Client: My target is chorismate mutase, an enzyme of aromatic amino acid biosynthesis. The site is mostly helical and mixes hydrophobic and charged side chains.

Target: MPQETQPLPEPSTPQDPVLAAYRKSIDNIDAALIHILAERFRITQAVGEYKAKVTLPPADPDREARQIARLRKLSEEADLDPEFSEKFLRFIIDEVIRHHEKARGS

Starting minibinder: SKELYEKGKEVLEKIKAVDGDAEELQSAIEQLIELSKQEVKESNDIGKKGLYKLIILFLAMTLIDVEEAQTPVEVMAFQKDAIFLARLFVKVSQ

Structure prediction before any mutation:
Amino acid sequence: MPQETQPLPEPSTPQDPVLAAYRKSIDNIDAALIHILAERFRITQAVGEYKAKVTLPPADPDREARQIARLRKLSEEADLDPEFSEKFLRFIIDEVIRHHEKARGS
Amino acid sequence: SKELYEKGKEVLEKIKAVDGDAEELQSAIEQLIELSKQEVKESNDIGKKGLYKLIILFLAMTLIDVEEAQTPVEVMAFQKDAIFLARLFVKVSQ
């Protein structure tokens, strides 16, 4: 029933410029994320193959803790939730291990 | 900004010029993180702020990878990641 004859701050025309700008920004961020991830996985796969070839020692567990602490601090500085960043890094690490095992078995 | 764009291009060239030296690459990555933080503060564009925050996140991961690298081959591989992120910074800043 709310006949909203009340004018909106700007009519929601077919080309609402505020909404269009947000959609473009999201699209740009999503595209950047996919391209960054693609490049990163390509590089980490190549590093994993190299490590398997030259039999480098496994990662130091204390290094992982230092990595996470540094990532969390930089995330806070960027106004990004450090809990999210840590979960994201762990996901990336798990995918690199999966690709590493695949390279060893190929 | 135009000043940060030009500084970003200088850092990109520094990263490209690194020859397996982990400390030199780390220093250049840290410079780019600082420039990216400055762009987050200075930009009035929410979309660009988001892109710079994304760049910071991945630069932080790359910095960690370079710090933990045991060989110049590994450093050179992660240098490619840093170059990609630096090019993205330059593109967003123009």

Consultant: Every structure and outcome here is a computed prediction, not a measurement. Each step mutates the best binder so far, called the parent, and is compared with it.

Client: Does Q to F at position 70 weaken or strengthen the predicted association?

Consultant: It weakens it. In this binder loop, glutamine only grazes target L56 and P57, while phenylalanine rests against them. The closer contact doesn't explain the decline.

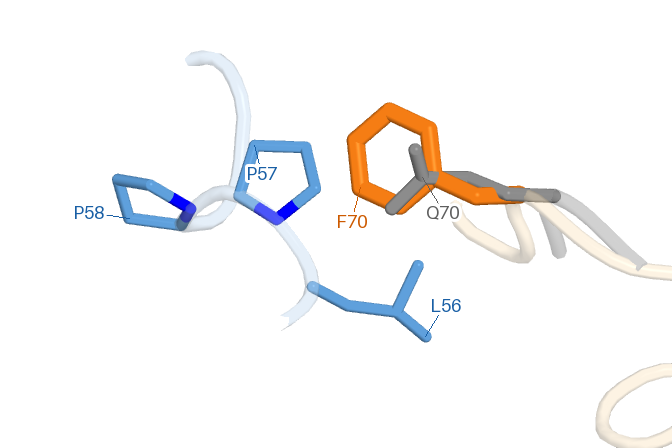
Q to F at position 70 by target L56, P57 and P58, with the old side chain gray, the new orange and the target blue. Only one of the repeated predictions is pictured each time, with dashes for its possible hydrogen bonds; the text follows the consensus of the predictions, so the two can differ.

Client: Estimate the effect of G to N at 47, I to M at 56, E to Q at 67 and Q to V at 70.

Consultant: They likely impair binding severely. In the parent, I56 touches target A78, E67 pairs with target R70, and G47 lies near target S25 and I29. The variant has no reliable pose, so the cause stays open.

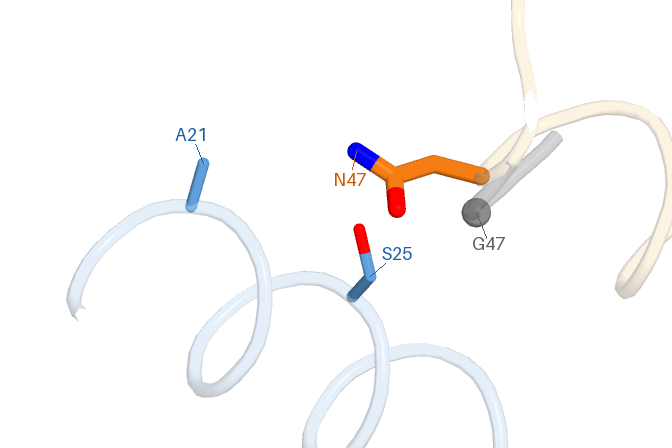
G to N at 47, overlaid on the parent's pose, near target A21 and S25.

Client: True or false: with K to H at 37, predicted binding falls below the parent's.

Consultant: False; it is about the same. This helix 2 residue trades a salt bridge with target E77 for simple contact, so the bridge seems dispensable. The parent stays, as with any tie.

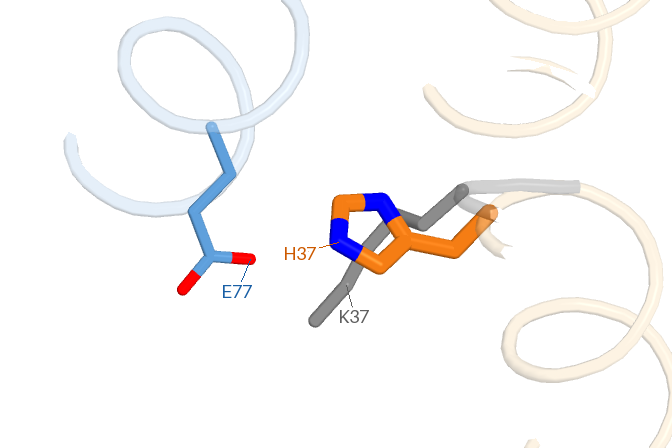
K to H at 37 beside target E77.

Client: Can I order E to V at 74 without worrying about losing binding?

Consultant: Yes, predicted binding holds steady. Valine in helix 4 keeps the contact with target Y50 and adds target V47, while binder T71 loses its hold on that tyrosine.

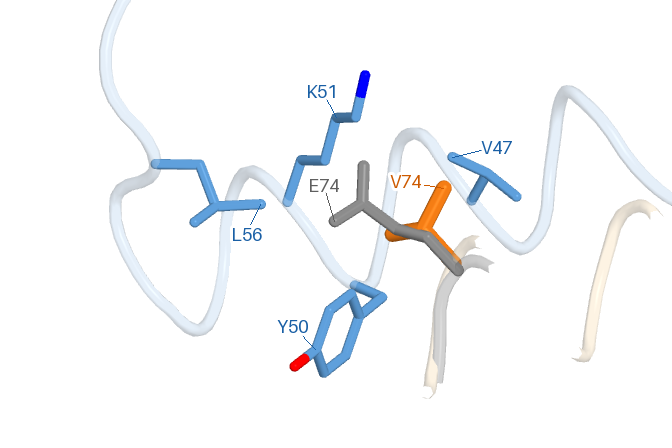
E to V at 74 among target V47, Y50, K51 and L56.

Client: Do E to V at 30, L to W at 63, E to Y at 68 and V to I at 73 weaken or strengthen association?

Consultant: They are predicted to weaken it. Binder W63 and I73 keep their partners, and Y68 gains a hydrogen bond to target R66. But positions 30 and 67 both lose their salt bridges to target R70, which may outweigh that gain.

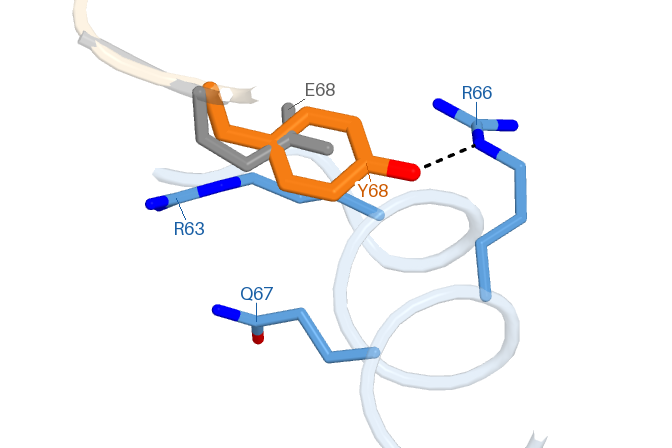
E to Y at 68 with target R63, R66 and Q67.

Client: What is your estimate for L to R at 57, M to Y at 61, T to E at 62 and F to I at 84?

Consultant: A large predicted loss, with no dependable pose. In the parent's helix 3, L57 nestles against target L80 and F88, and M61 against target R40, F88 and L89. Charge and bulk may suit this largely oily patch poorly, though no mutation is isolated.

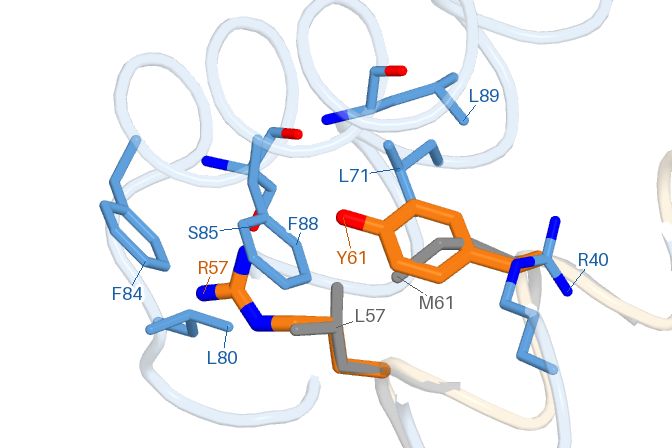
M to Y at 61 and L to R at 57, overlaid on the parent's pose, near target R40, L80, F88 and L89.

Client: True or false: T to D at 62 lowers predicted binding.

Consultant: True. Threonine hardly reaches target R40, and aspartate forms a salt bridge with it, but binder L54 loses contact with target A32 and I36. The new pair may not repay the disturbed packing and the cost of stripping water from a charge.

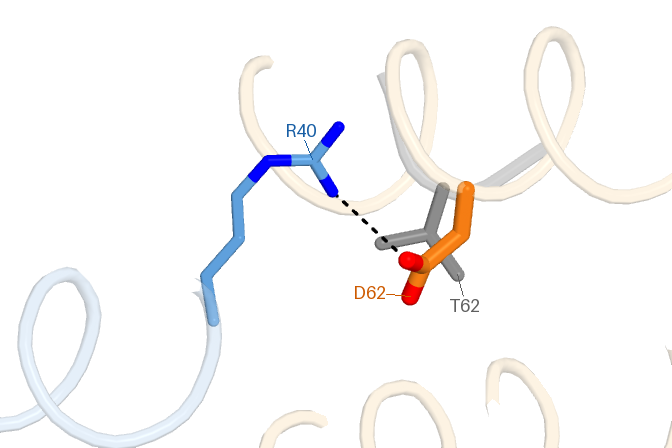
T to D at 62 beside target R40.

Client: Can I order D to M at 81 without losing binding?

Consultant: Yes, predicted binding improves, and this becomes the parent. Aspartate in helix 4 touches target R40 and I43 and forms a salt bridge with the arginine. Methionine gives up the bridge but lies along target E39, R40 and I43. A flexible nonpolar chain probably suits the isoleucine and the carbon stems of its charged neighbours.

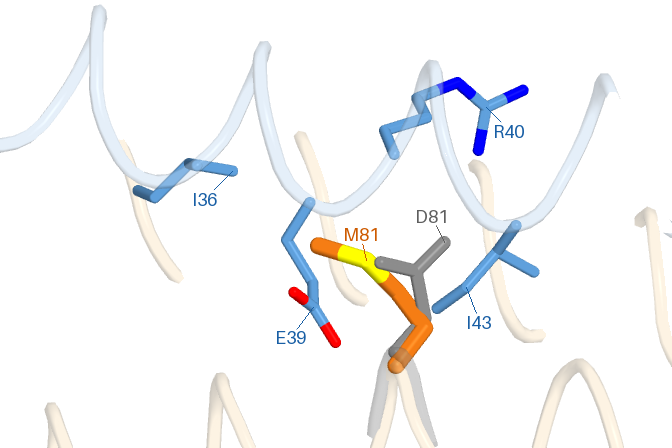
D to M at 81 among target I36, E39, R40 and I43.

Client: Does D to W at 65 weaken or strengthen association?

Consultant: It weakens it in the prediction. Tryptophan leans on target R40 in place of a salt bridge, and binder M61 loses contact with that arginine. With binder D81 gone, D65 may be an important charge partner.

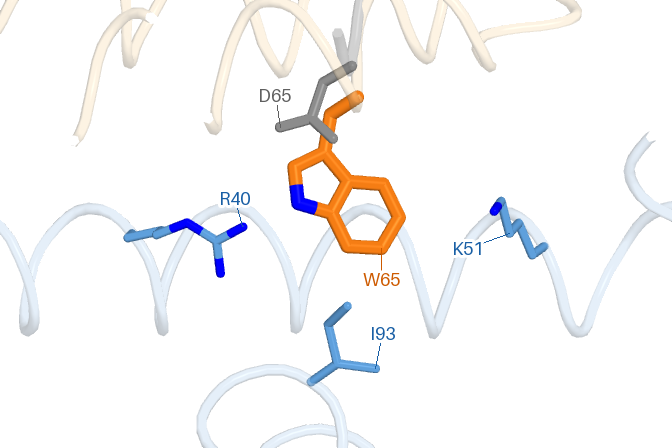
D to W at 65 with target R40, K51 and I93.

Client: Estimate whether L to M at 63 improves, impairs or maintains binding.

Consultant: It likely maintains it. Both side chains rest on target R70 from helix 3, as expected of a conservative swap.

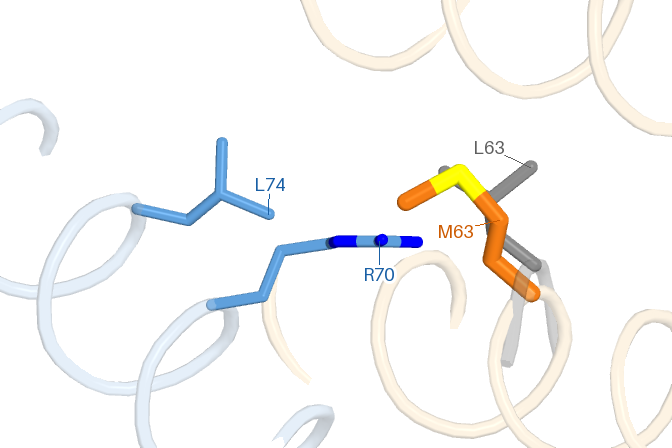
L to M at 63 near target R70 and L74.

Client: True or false: G to M at 47, L to F at 54, F to M at 58 and L to F at 85 reduce predicted binding.

Consultant: True, by a wide margin. Binder F58 fills a pocket of target L33, I36, L37, R40 and F88, while methionine reaches only R40 and F88 there. Position 54 also loses target A32. An underfilled pocket is plausible, but the other mutations may contribute.

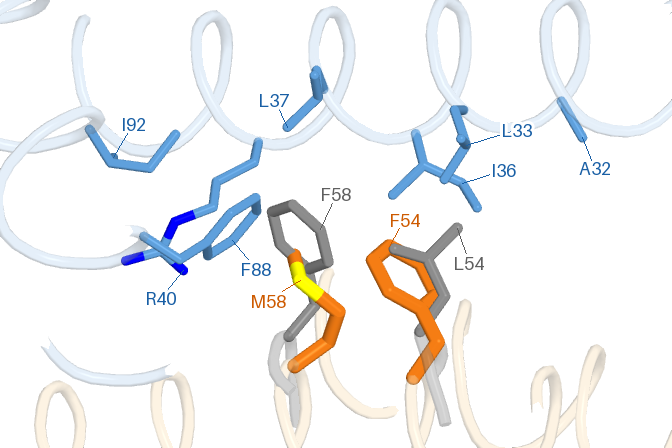
F to M at 58 and L to F at 54 among target A32, L33, I36, L37, R40 and F88.

Client: Can I safely order I to Y at 33, L to R at 57, F to D at 58 and E to Q at 67?

Consultant: No, predicted binding drops sharply, and no credible pose emerges. Binder L57 and F58 both meet target F88 in the parent. Burying charges there is probably costly, and glutamine at 67 cannot keep the salt bridge to target R70.

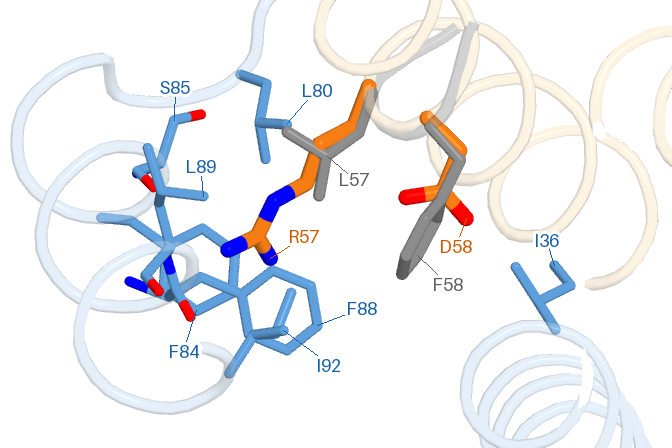
F to D at 58 and L to R at 57, overlaid on the parent's pose, near target I36, L80 and F88.

Client: Does V to W at 40 weaken or strengthen association?

Consultant: Neither, as modelled. Valine has no lasting target contact, while tryptophan reaches from helix 2 to target A78 and D79. The extra contact brings no evident benefit.

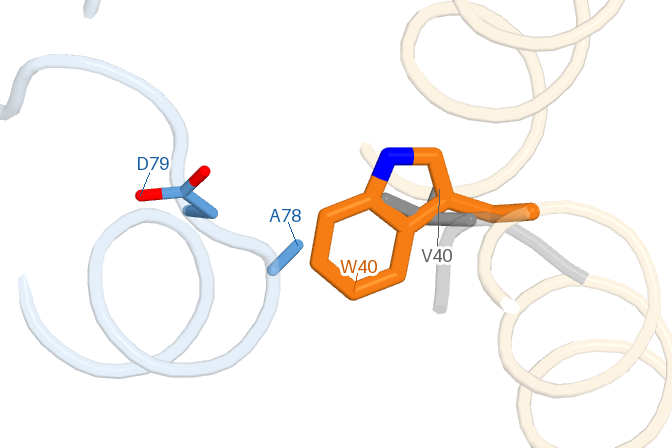
V to W at 40 beside target A78 and D79.

Client: Estimate the effect of L to F at 51, L to F at 54, A to G at 60 and E to Q at 67.

Consultant: They likely impair binding. Position 51 shifts from target I29 to A32, 54 leaves target A32 and I36 for other neighbours, and 67 loses its bridge to target R70. Glycine loosens the contact with target L74 and may destabilize helix 3. Any of these could matter.

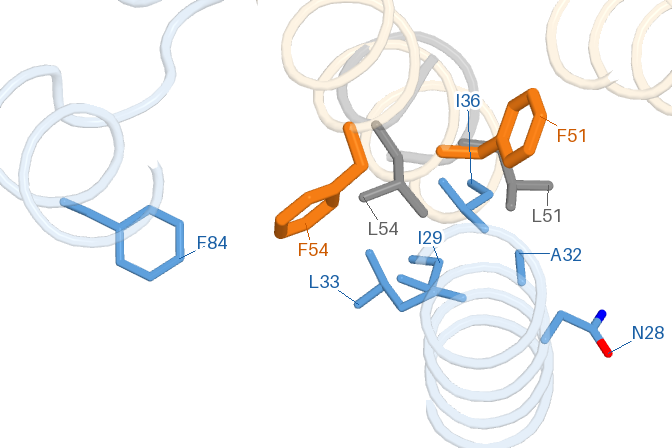
L to F at both 54 and 51 near target I29, A32, L33 and I36.

Client: True or false: F to L at 58 lowers predicted binding.

Consultant: True. Leucine retains target I36 but loses target L33, L37, R40 and F88. This lone mutation suggests that being hydrophobic isn't enough, and that the pocket favors the ring's size and shape.

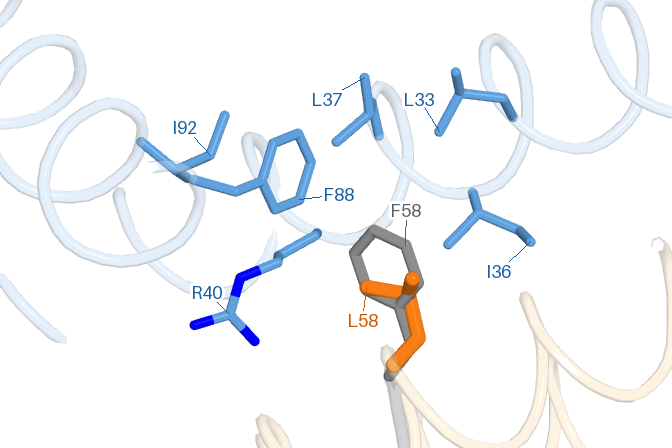
F to L at 58 among target L33, I36, L37, R40 and F88.

Client: Can I order F to V at 78 without losing binding?

Consultant: Yes, binding is expected to hold. Phenylalanine in helix 4 covers target I43 and V47, whereas valine merely brushes the isoleucine. Binder K80 now meets target I43, perhaps compensating.

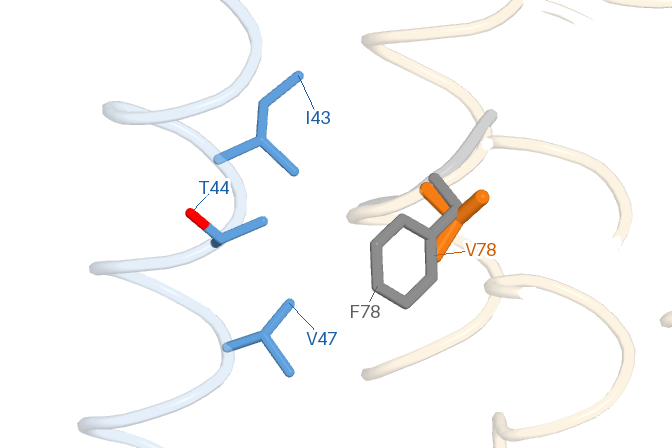
F to V at 78 near target I43, T44 and V47.

Client: Do K to L at 37, I to M at 64, E to D at 68 and F to V at 84 weaken or strengthen association?

Consultant: They greatly strengthen the predicted association, and all enter the parent. Binder M64 keeps target Q67, adds a backbone hydrogen bond to it, and reaches the nonpolar target L71 and L89. Binder D68 turns simple contacts into a salt bridge with target R63 and a hydrogen bond with target Q67. Binder L37 swaps its bridge for packing against target E77 and A78, while V84 keeps target E39 but releases H35 and I36. Longer reach and better polar geometry may help, but no mutation can take sole credit.

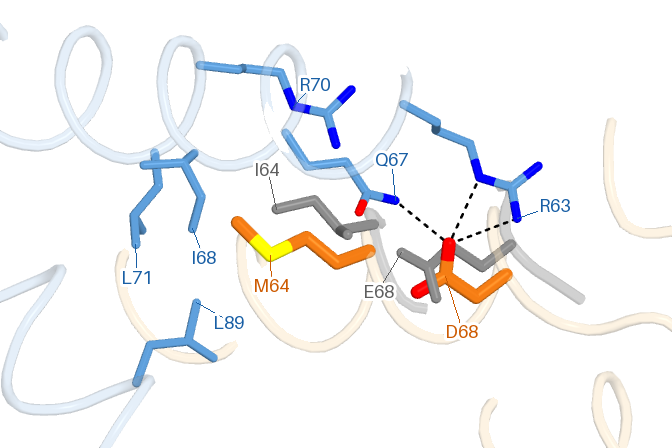
I to M at 64 and E to D at 68 with target R63, Q67, L71 and L89.

Client: What is your estimate for L to F at 51, A to I at 60, D to A at 65 and Q to M at 70?

Consultant: Binding is likely impaired. Binder F51 adds target N28 and A32, and I60 settles against target L71 and L74. However, position 65 loses its bridge to target R40, and 70 leaves target L56 and P57. The lost bridge is a suspect, as in the earlier step at 65.

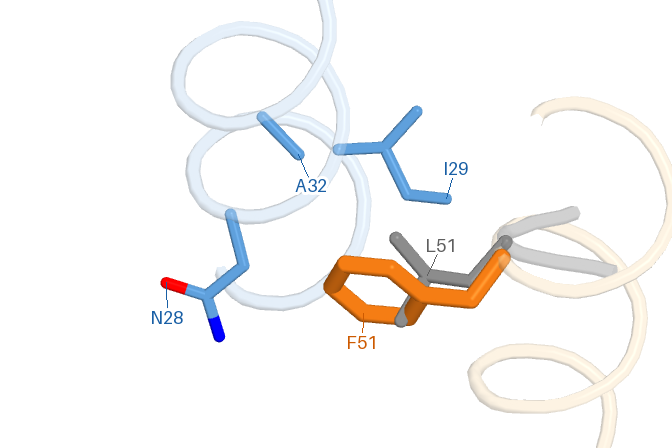
L to F at 51 beside target N28, I29 and A32.

Client: True or false: K to Y at 53 reduces predicted binding.

Consultant: True, and greatly. From helix 3, lysine forms a salt bridge with target loop residue D79 and a hydrogen bond to its backbone. Tyrosine loses both and lies against target A78 and L80, while contacts shift along the binder helix. The lysine probably acts as an anchor.

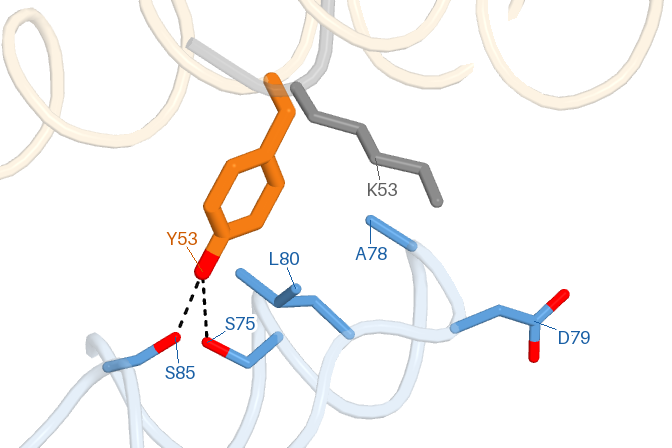
K to Y at 53 near target A78, D79 and L80.

Client: Which design is best overall?

Consultant: The one carrying D to M at 81, K to L at 37, I to M at 64, E to D at 68 and F to V at 84. It is predicted to bind far better than the start, with a confidently modelled interface.

Final sequence: SKELYEKGKEVLEKIKAVDGDAEELQSAIEQLIELSLQEVKESNDIGKKGLYKLIILFLAMTLMDVEDAQTPVEVMAFQKMAIVLARLFVKVSQ

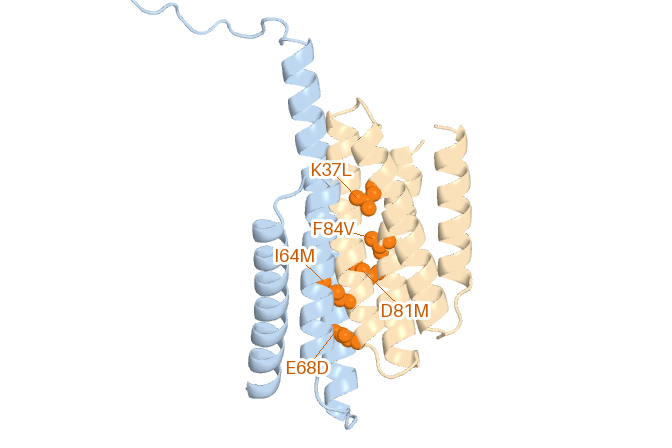
The final complex, with the target pale blue, the binder pale orange and side chains that differ from the start as orange spheres.

Client: What does this target want from a binder?

Consultant: The predictions favor a hydrophobic face on binder helix 3, with aromatic F58 flanked by L54, L57 and M61. Around it they favor well-placed charges: lysine at 53 for target D79, aspartate at 65 for target R40 and, less certainly, glutamate at 67 for target R70. Methionine is preferred to aspartate at 81, while binder L37, M64, D68 and V84 are supported as a group. Positions 40, 63, 74 and 78 tolerate the single swaps tried.

They argue against shrinking binder F58, replacing K53 or D65 with aromatics, adding an acid at 62 or phenylalanine at 70, and probably against charges at 57 or 58. An extra contact or salt bridge is no guarantee of better predicted binding, so weigh it against what it displaces.